Antibody variants against an HTH-like domain-containing protein from Actinomycetes

An arginine on one of the target's helices stood out at this site, with an aromatic ring, an acid and another arginine from the starting antibody gathered around it. The target is an HTH-like domain-containing protein from Actinomycetes, and the sequence may cover only one domain. All structures and outcomes here were predicted by computer, and none was tested in the laboratory.

Target sequence: MCRLLGVPRSSYYSWRRWVATETATKARRRELGTHVDRVFTEGRGTYGCRRVAAQLNREGHACSVELVADLMRELGLRAIPLS

Starting antibody Fv: VH: DVQLQESGPSLVKPSQTLSLTCSVTGDSGGHLRLSWIRKFPGNRLEYMGFVDYDGDADYNPSLKSRISITRDTSKNQYYLDLNSVTTEDTATYYCANILRGYWGQGTLVTVSA VL: DIVLTQSPATLSVTPGNSVSLSCRASQSIESFLHWYQQKSHESPRLLIKYASILASGIPSRFSGSGSGTDFTLSINSVETEDFGMYFCQQTYENTWTFGGGTKLEIK

Predicted complex (target, then binder):
């Protein structure tokens, strides 16, 4: 719950997240996004966020599965199901 | 499948603002990072900038004083405004999502008095 | 800015022969180099992503190699539909740049 004066409840949470992940985080997200796209391309579009994250961590790009999932959604990368 | 199409004037006078629209159709899976690229006479390509999925834009430093890239998510349209054009801005203009390989057909804009 | 220098500017080839096109970066761009083909009156067509990964729908006679600063696009057994312009492009940093292009023309 958020009671900050003059800030709508949903706007407060978005604002706090943005402040906590400021300019350095934005630059890092863009850099990481290029690696996400590369790994996804190397997997021929079949890698889900867990596999992409695992590969990035092996390469030394520290990232959570959740962050990679967000980046994949933002980039429009959707894994082709293996059936 | 995603399709991009540029539209706008084909002739602009010097000192005016060049304004183009990129219309996106098909299933894009959400908002695109949309870039504008231009090709000069003589086949030189120049990356102009992009607008990201969250509405944030980033521009080629050579253009940053005169360029604006924006979007209208309700219309699935993206816009290029280039201020104070000269004849050096005569080019074919493309909208594209470079990472996913989607390009519009391009539109020739001539800057002439 | 990262400058991409393509050579040769023009390459004349007889269909059926193989060719290689060069792209050199002014600094290391790792593998963040992409190749495009553009024929007259057409939009650029993505051929190769990340130096060596063939884009969807691109014939296997196209291949790419290199990393760091020196990159090569190879076309094995050139076909008549392959004539046109070829551009390299980098995404290593936010100010993306293109090479000056190589024109592939019939000999």
């Amino acid at each position: 719950m958020c009671r900050l004066l003059g800030v709508p409840r949903s706007s407060y949470y978005s604002w706090r997240r943005w402040v906590a992940t400021e300019t350095a985080t934005k630059a890092r997200r863009r850099e990481l996004g290029t690696h996400v796209d590369r790994v996804f391309t190397e997997g021929r579009g079949t890698y889900g966020c867990r596999r992409v994250a695992a590969q990035l961590n092996r390469e030394g790009h520290a990232c959570s599965v959740e962050l990679v999932a967000d980046l994949m959604r933002e980039l429009g990368l959707r894994a082709i199901p293996l059936s | 499948d995603v399709q991009l199409q540029e539209s706008g004037p084909s002739l602009v006078k010097p000192s005016q603002t060049l304004s183009l629209t990129c219309s996106v159709t098909g299933d894009s899976g959400g908002h695109l990072r949309l870039s504008w690229i231009r090709k000069f006479p003589g086949n030189r390509l120049e990356y102009m900038g992009f607008v990201d999925y969250d509405g944030d834009a980033d521009y080629n430093p050579s253009l940053k004083s005169r360029i604006s890239i924006t979007r209208d998510t309700s219309k699935n349209q993206y816009y290029l405004d280039l201020n104070s054009v000269t004849t050096e801005d005569t080019a074919t203009y493309y909208c594209a999502n470079i990472l996913r390989g989607y390009w519009g057909q391009g539109t020739l804009v001539t800057v002439s008095a | 800015d990262i400058v991409l220098t393509q050579s040769p500017a023009t390459l004349s080839v007889t269909p059926g022969n193989s060719v290689s096109l060069s792209c050199r970066a002014s600094q290391s761009i790792e593998s963040f180099l992409h190749w495009y083909q553009q024929k007259s009156h057409e939009s650029p067509r993505l051929l190769i992503k990340y130096a060596s990964i063939l884009a969807s729908g691109i014939p296997s006679r196209f291949s790419g190699s290199g990393s760091g600063t020196d990159f090569t696009l190879s076309i094995n057994s050139v076909e008549t539909e392959d004539f046109g312009m070829y551009f390299c492009q980098q995404t290593y940093e936010n100010t993306w740049t293109f090479g000056g292009g190589t024109k592939l023309e019939i000999k």

Residues are numbered sequentially along each chain, without a standard antibody scheme. The arginine was target R30, which lay against heavy-chain F50, paired with heavy-chain D58 and sat close to the like charge of heavy-chain R33. The heavy chain also reached target K26, E74 and G76. The light chain covered the helical stretch from target T34 to E42.

1. The first variant combined heavy-chain D27->L / light-chain I53->K. D27, in CDR-H1, had grazed target R78, while I53, in CDR-L2, had rested against target T41 and E42. The variant scored far below the starting design and was dropped. No reliable binding arrangement emerged, so there were no new contacts to inspect. Losing an acid near an arginine, or replacing a compact hydrophobic side chain with a flexible charged one, could each have been responsible.

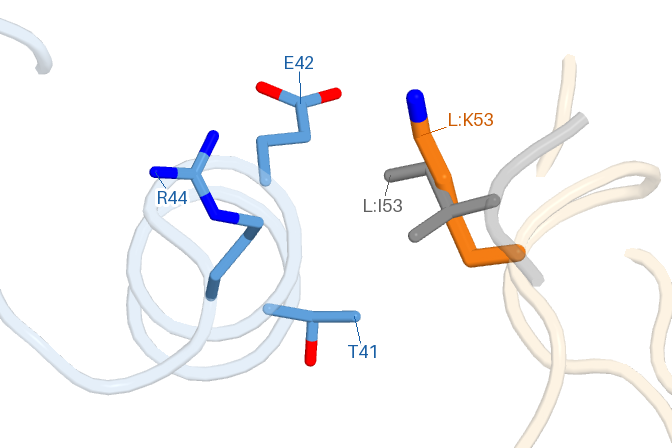
Light-chain I53->K beside target T41, E42 and R44, with the old side chain in gray, the new one in orange and target residues in blue. Each close-up shows one of several predicted models, with close polar atoms joined by dashes; the text counts only contacts that most of the models share.

2. Heavy-chain S28->P / light-chain F32->R changed the first CDR of each chain. S28 had only brushed target R78, and the F32 ring had lain across target T34, H35 and R38. Predicted affinity stayed about the same, and the starting design was retained. P28 had no lasting contact. R32 formed a salt bridge with target E31 and a hydrogen bond to H35, and heavy-chain Y53 gained a hydrogen bond to target R29. The new polar contacts may simply have compensated for the lost ring packing.

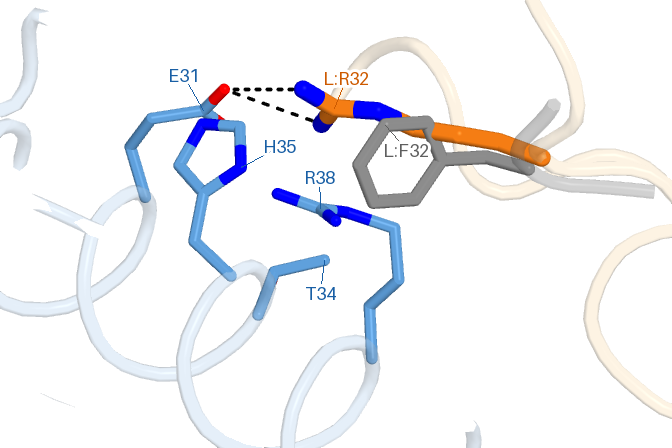
Light-chain F32->R with target E31, T34, H35 and R38.

3. Next came heavy-chain I98->L / light-chain F32->Y. I98, in CDR-H3, had made no consistent contact with the target, whereas F32 had covered target T34, H35 and R38. The calculation favored this variant, and it became the best design so far. Y32 kept all of that packing and added hydrogen bonds to H35 and R38, while L98 stayed clear of the target. Tyrosine was the likelier source of the gain, since it offers polar neighbors a hydroxyl without giving up the ring. An indirect effect of L98 could not be excluded.

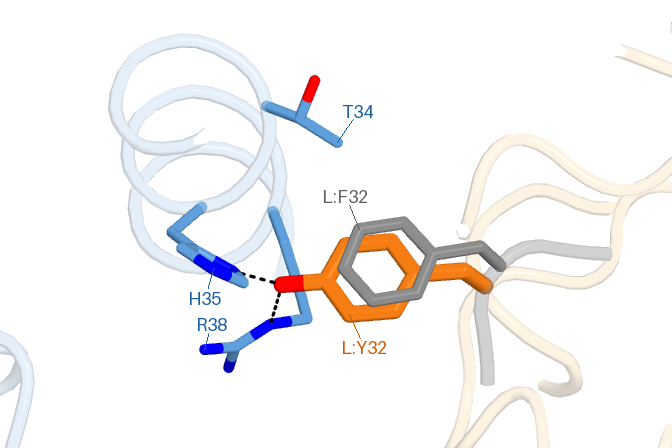
Light-chain F32->Y with target T34, H35 and R38.

4. In light-chain Y50->R / T91->V, the first swap replaced a CDR-L2 tyrosine that had lain against target D37, R38 and T41 and had hydrogen-bonded to D37 and the R38 backbone. T91, in CDR-L3, had just reached target T34. Predicted affinity decreased sharply, and neither swap was kept. The complex could not be modelled with confidence. Arginine might in principle pair with D37, but it would remove a well-used ring and put positive charge beside R38. That made it the stronger suspect, although it was not tested alone.

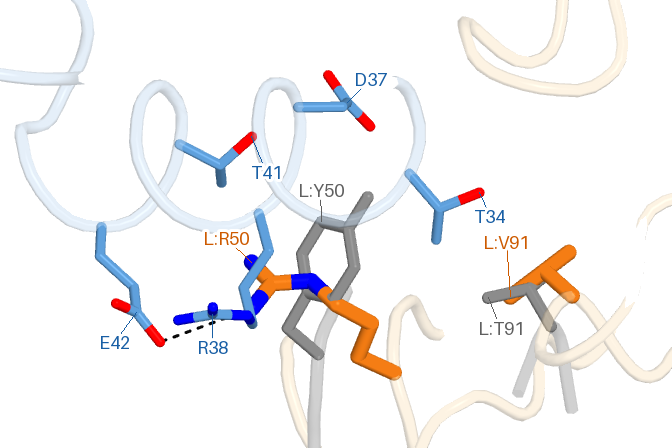
Light-chain Y50->R / T91->V with target T34, D37, R38, T41 and E42.

5. Heavy-chain H31->F was a single swap in CDR-H1, where the histidine had been in slight contact with target E74. The variant scored level with the best design so far and was not adopted. F31 was just as loosely associated with E74, which suggested that the type of ring mattered little in this setting. Heavy-chain D52 gained a salt bridge with target R30, without evident benefit.

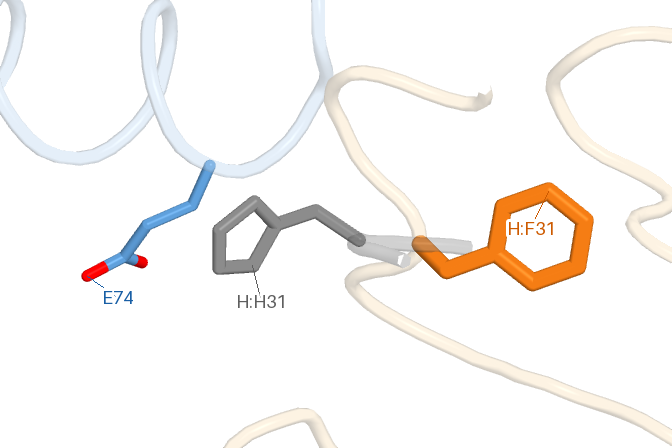
Heavy-chain H31->F near target E74.

6. Heavy-chain H31->P / light-chain S31->Y altered two peripheral residues. H31 had grazed target E74, and S31, in CDR-L1, had grazed target R38 and E42. The pair was expected to reduce affinity and was discarded. Y31 nevertheless stacked against R38 and hydrogen-bonded to it, P31 remained near E74, and the bridge from heavy-chain D52 to target R30 appeared again. These contacts did not explain the decline. Proline may have strained its loop, or the added ring may have crowded its neighbors.

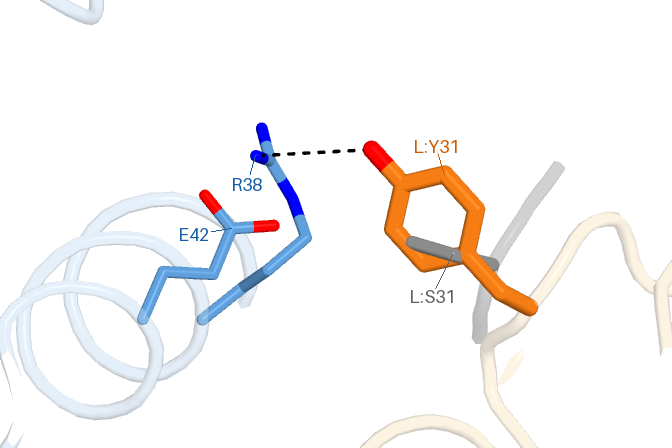
Light-chain S31->Y with target R38 and E42.

7. Heavy-chain A57->D / light-chain Y32->G followed. A57, in CDR-H2, had no regular partner on the target, while Y32 had covered target T34, H35 and R38 and hydrogen-bonded to the last two. This variant scored below the best design so far and was set aside. G32 lost those contacts, D57 only skimmed target R30, and heavy-chain Y53 lost its hydrogen bond to target E74. Removing the whole side chain at light-chain position 32 was the probable cause.

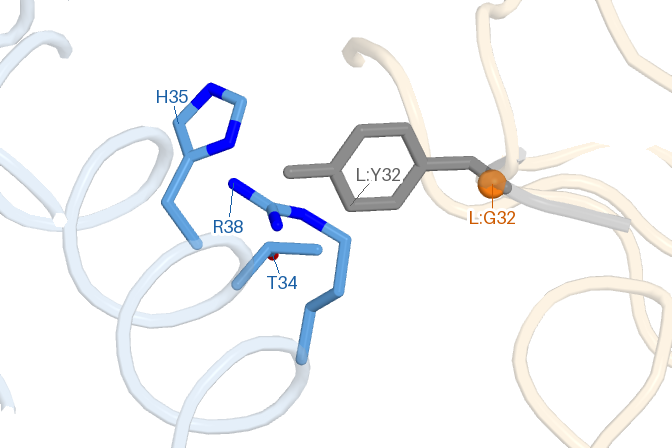
Light-chain Y32->G with target T34, H35 and R38.

8. Light-chain T91->L changed only the CDR-L3 threonine that lightly touched target T34. Predicted affinity increased, and the variant became the best design so far. L91 still made only slight contact with T34, and light-chain Y50 lost its hydrogen bond to the target R38 backbone. The gain belonged to this swap, but the target contacts did not account for it. A larger hydrophobic side chain may have supported the surrounding loops better.

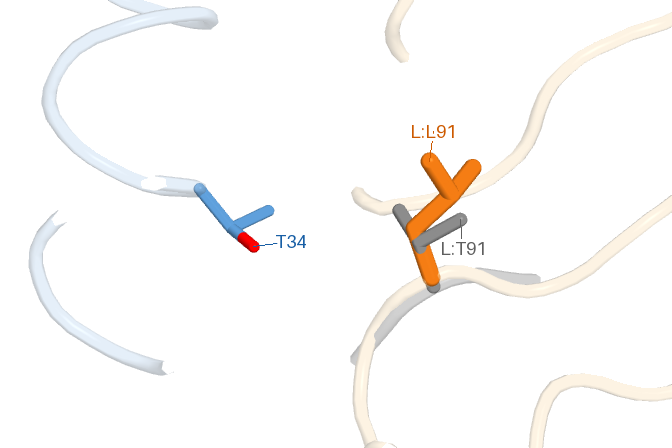
Light-chain T91->L near target T34.

9. Heavy-chain L99->Y / light-chain Y32->R involved a CDR-H3 leucine that had loosely met target T34, D37 and L75, and the tyrosine that spanned target T34, H35 and R38. The calculation showed no clear preference, so neither swap was carried forward. The antibody shifted on the target. Y99 settled against D37 and L75, while R32 paired with target E31 and leaned on T34. Heavy-chain R33 gained contact with L75 and a backbone-to-backbone hydrogen bond with target E74, but heavy-chain D52 came near the like charge of E74. Gains and losses may have cancelled.

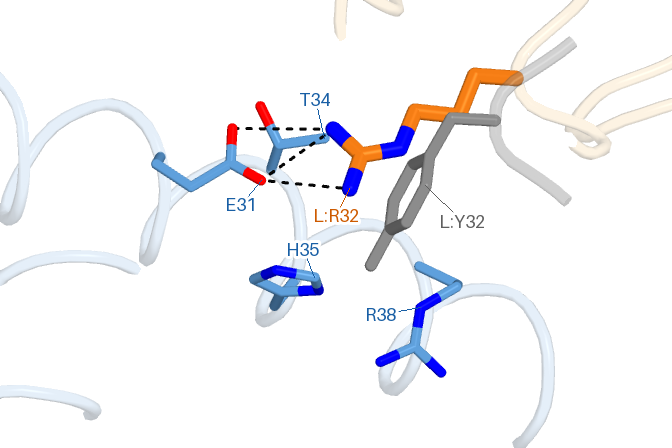
Light-chain Y32->R with target E31, T34, H35 and R38.

10. Heavy-chain H31->F / L99->Y brought together two swaps seen separately before. H31 now rested against target E74, and L99 still only brushed target T34, D37 and L75. The combination was expected to enhance affinity and became the best design so far. Y99 fitted against all three residues and hydrogen-bonded to T34, while the F31 backbone hydrogen-bonded to that of E74. Heavy-chain R33 gained packing against target R30 and L75, plus a hydrogen bond to the R30 backbone. The larger ring at position 99 plausibly filled space that leucine had left open. H31->F had been neutral in an earlier background, but it may have contributed here.

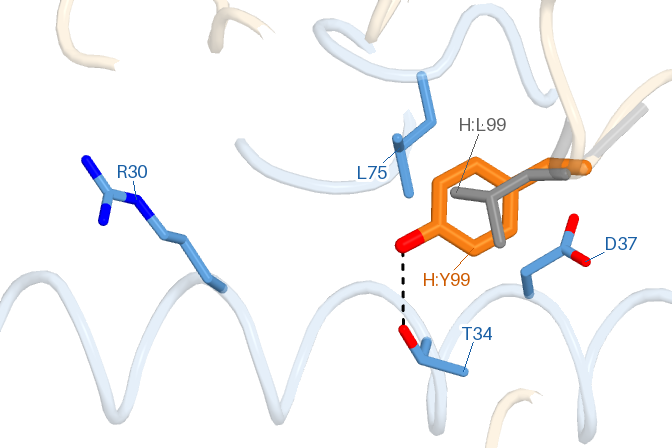
Heavy-chain L99->Y with target R30, T34, D37 and L75.

11. Heavy-chain D54->L replaced a CDR-H2 aspartate that had formed a salt bridge with target K26. The swap was disfavored by the calculation and was not kept. L54 found no stable contact. Heavy-chain R33 also left target R30, pairing with and lying against target E74 while approaching the like charge of R29. Leucine cannot complement a lysine's charge, so the lost bridge probably mattered, perhaps along with this rearrangement.

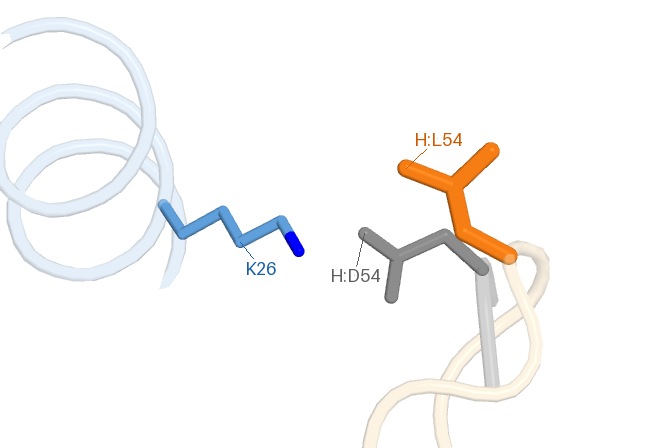
Heavy-chain D54->L near target K26.

12. Light-chain S31->K revisited the serine on the fringe of target R38 and E42. Predicted affinity was essentially unchanged, and the serine stayed. K31 only grazed E42 and formed no salt bridge. An opposite charge nearby apparently offered little when the side chains did not engage.

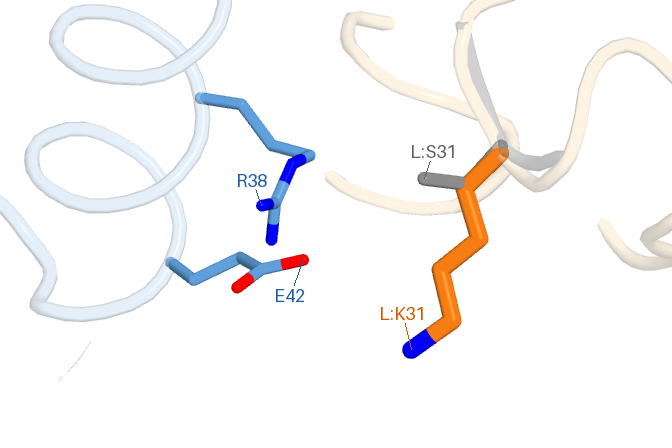
Light-chain S31->K with target R38 and E42.

13. Heavy-chain Y99->F / light-chain I53->V trimmed two side chains. Y99 had lain against target T34, D37 and L75 with a hydrogen bond to T34, and I53 had contacted target T41 and E42. The variant scored about even with the best design so far and did not replace it. F99 kept the packing without the hydrogen bond, and V53 kept both partners while adding target R44. The ring at position 99 therefore seemed more important than its hydroxyl, unless valine masked a loss.

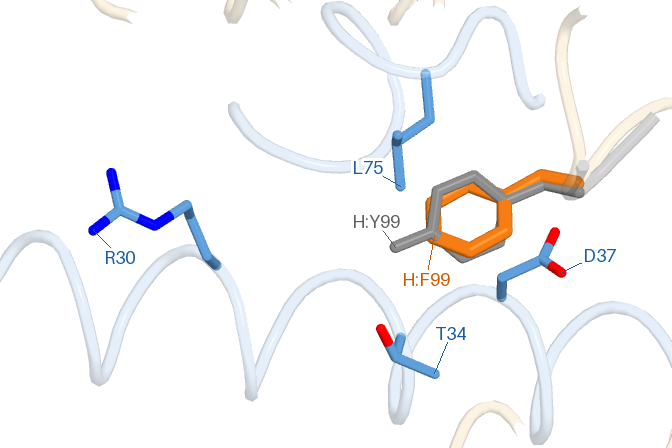
Heavy-chain Y99->F with target R30, T34, D37 and L75.

14. Heavy-chain D54->E / Y99->N lengthened the acid paired with target K26 and replaced the ring set among target T34, D37 and L75. The variant was expected to reduce affinity greatly and was dropped. E54 lost the bridge and merely skimmed target R29. N99 still met D37 and L75 but lost T34. Keeping the charge had not preserved the pairing, and a small amide probably filled the space poorly. The two effects could not be separated.

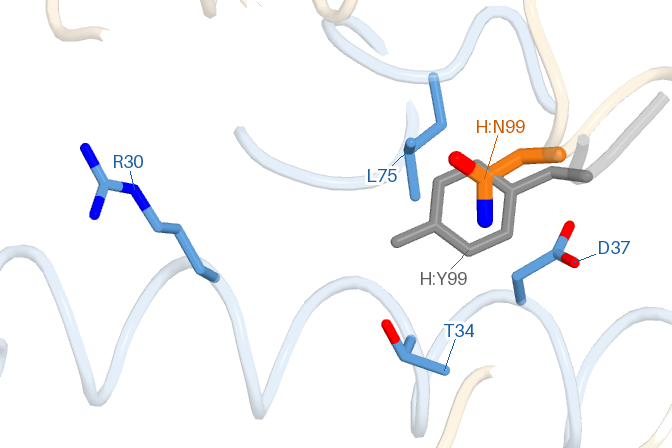
Heavy-chain Y99->N with target R30, T34, D37 and L75.

15. Heavy-chain D54->S / light-chain Y50->H changed the aspartate bridging to target K26 and the tyrosine that lay over target D37, R38 and T41 and hydrogen-bonded to D37. The calculation strongly disfavored the pair, and it was not retained. S54 had no persistent contact. H50 kept the hydrogen bond and the packing against R38 and T41, but no longer lay against D37. The decline exceeded that of D54->L alone, suggesting a cost from the smaller ring, although serine may also have differed from leucine.

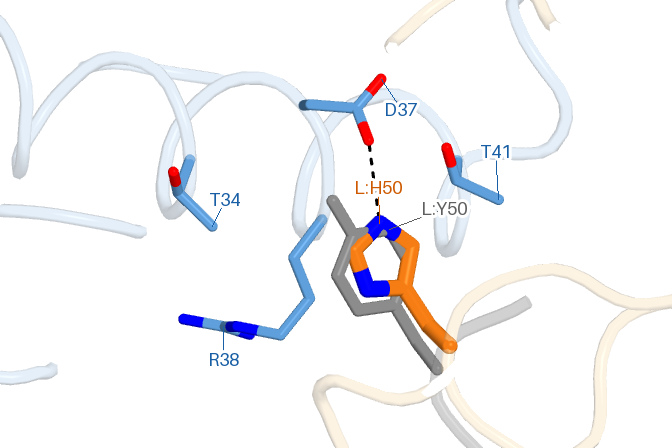
Light-chain Y50->H with target T34, D37, R38 and T41.

The best design overall was variant 10, which carried heavy-chain H31->F / I98->L / L99->Y and light-chain F32->Y / T91->L. It scored far above the starting design, and its interface was predicted with confidence.

Final sequences: VH: DVQLQESGPSLVKPSQTLSLTCSVTGDSGGFLRLSWIRKFPGNRLEYMGFVDYDGDADYNPSLKSRISITRDTSKNQYYLDLNSVTTEDTATYYCANLYRGYWGQGTLVTVSA VL: DIVLTQSPATLSVTPGNSVSLSCRASQSIESYLHWYQQKSHESPRLLIKYASILASGIPSRFSGSGSGTDFTLSINSVETEDFGMYFCQQLYENTWTFGGGTKLEIK

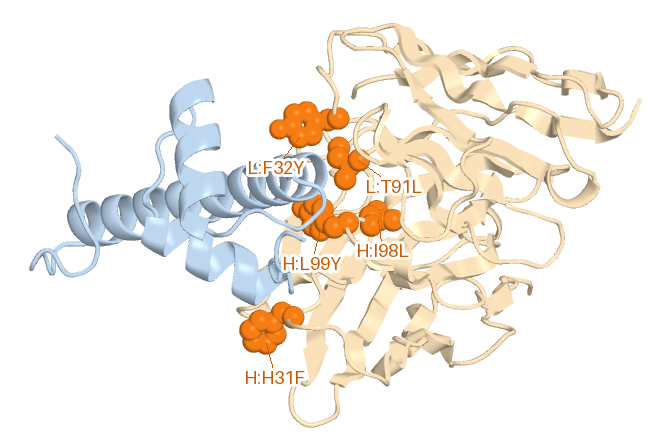
The whole final complex, with the target in pale blue, the antibody in pale orange and side chains that differ from the start as orange spheres.

The predictions favored aromatic rings along the target helix from T34 to T41. On the light chain, this meant tyrosine at 32 for target T34, H35 and R38, and tyrosine at 50 for D37, R38 and T41. Light-chain K49 supplied a salt bridge to D37, isoleucine or valine at 53 covered T41 and E42, and leucine was preferred to threonine at 91. Heavy-chain position 99 suited a ring, tyrosine or apparently phenylalanine, against target T34, D37 and L75.

At the basic end of the site, the calculation favored aspartate at heavy-chain 54, which joined D56 in pairing with target K26. Heavy-chain R33, F50 and Y53 covered target R29 and R30, while F31 and R100 bonded to the backbone of target E74 and G76. Of these, R33, F50, Y53, D56 and R100 were never varied, nor was light-chain K49, so their preferences remained untested.

The predictions argued against replacing heavy-chain D54, even with glutamate. They also cautioned against swapping light-chain Y50, stripping the side chain from light-chain 32 or putting a small polar residue at heavy-chain 99, though that evidence came from paired swaps. Added positive charges on the light chain never brought a predicted improvement in the variants that carried them.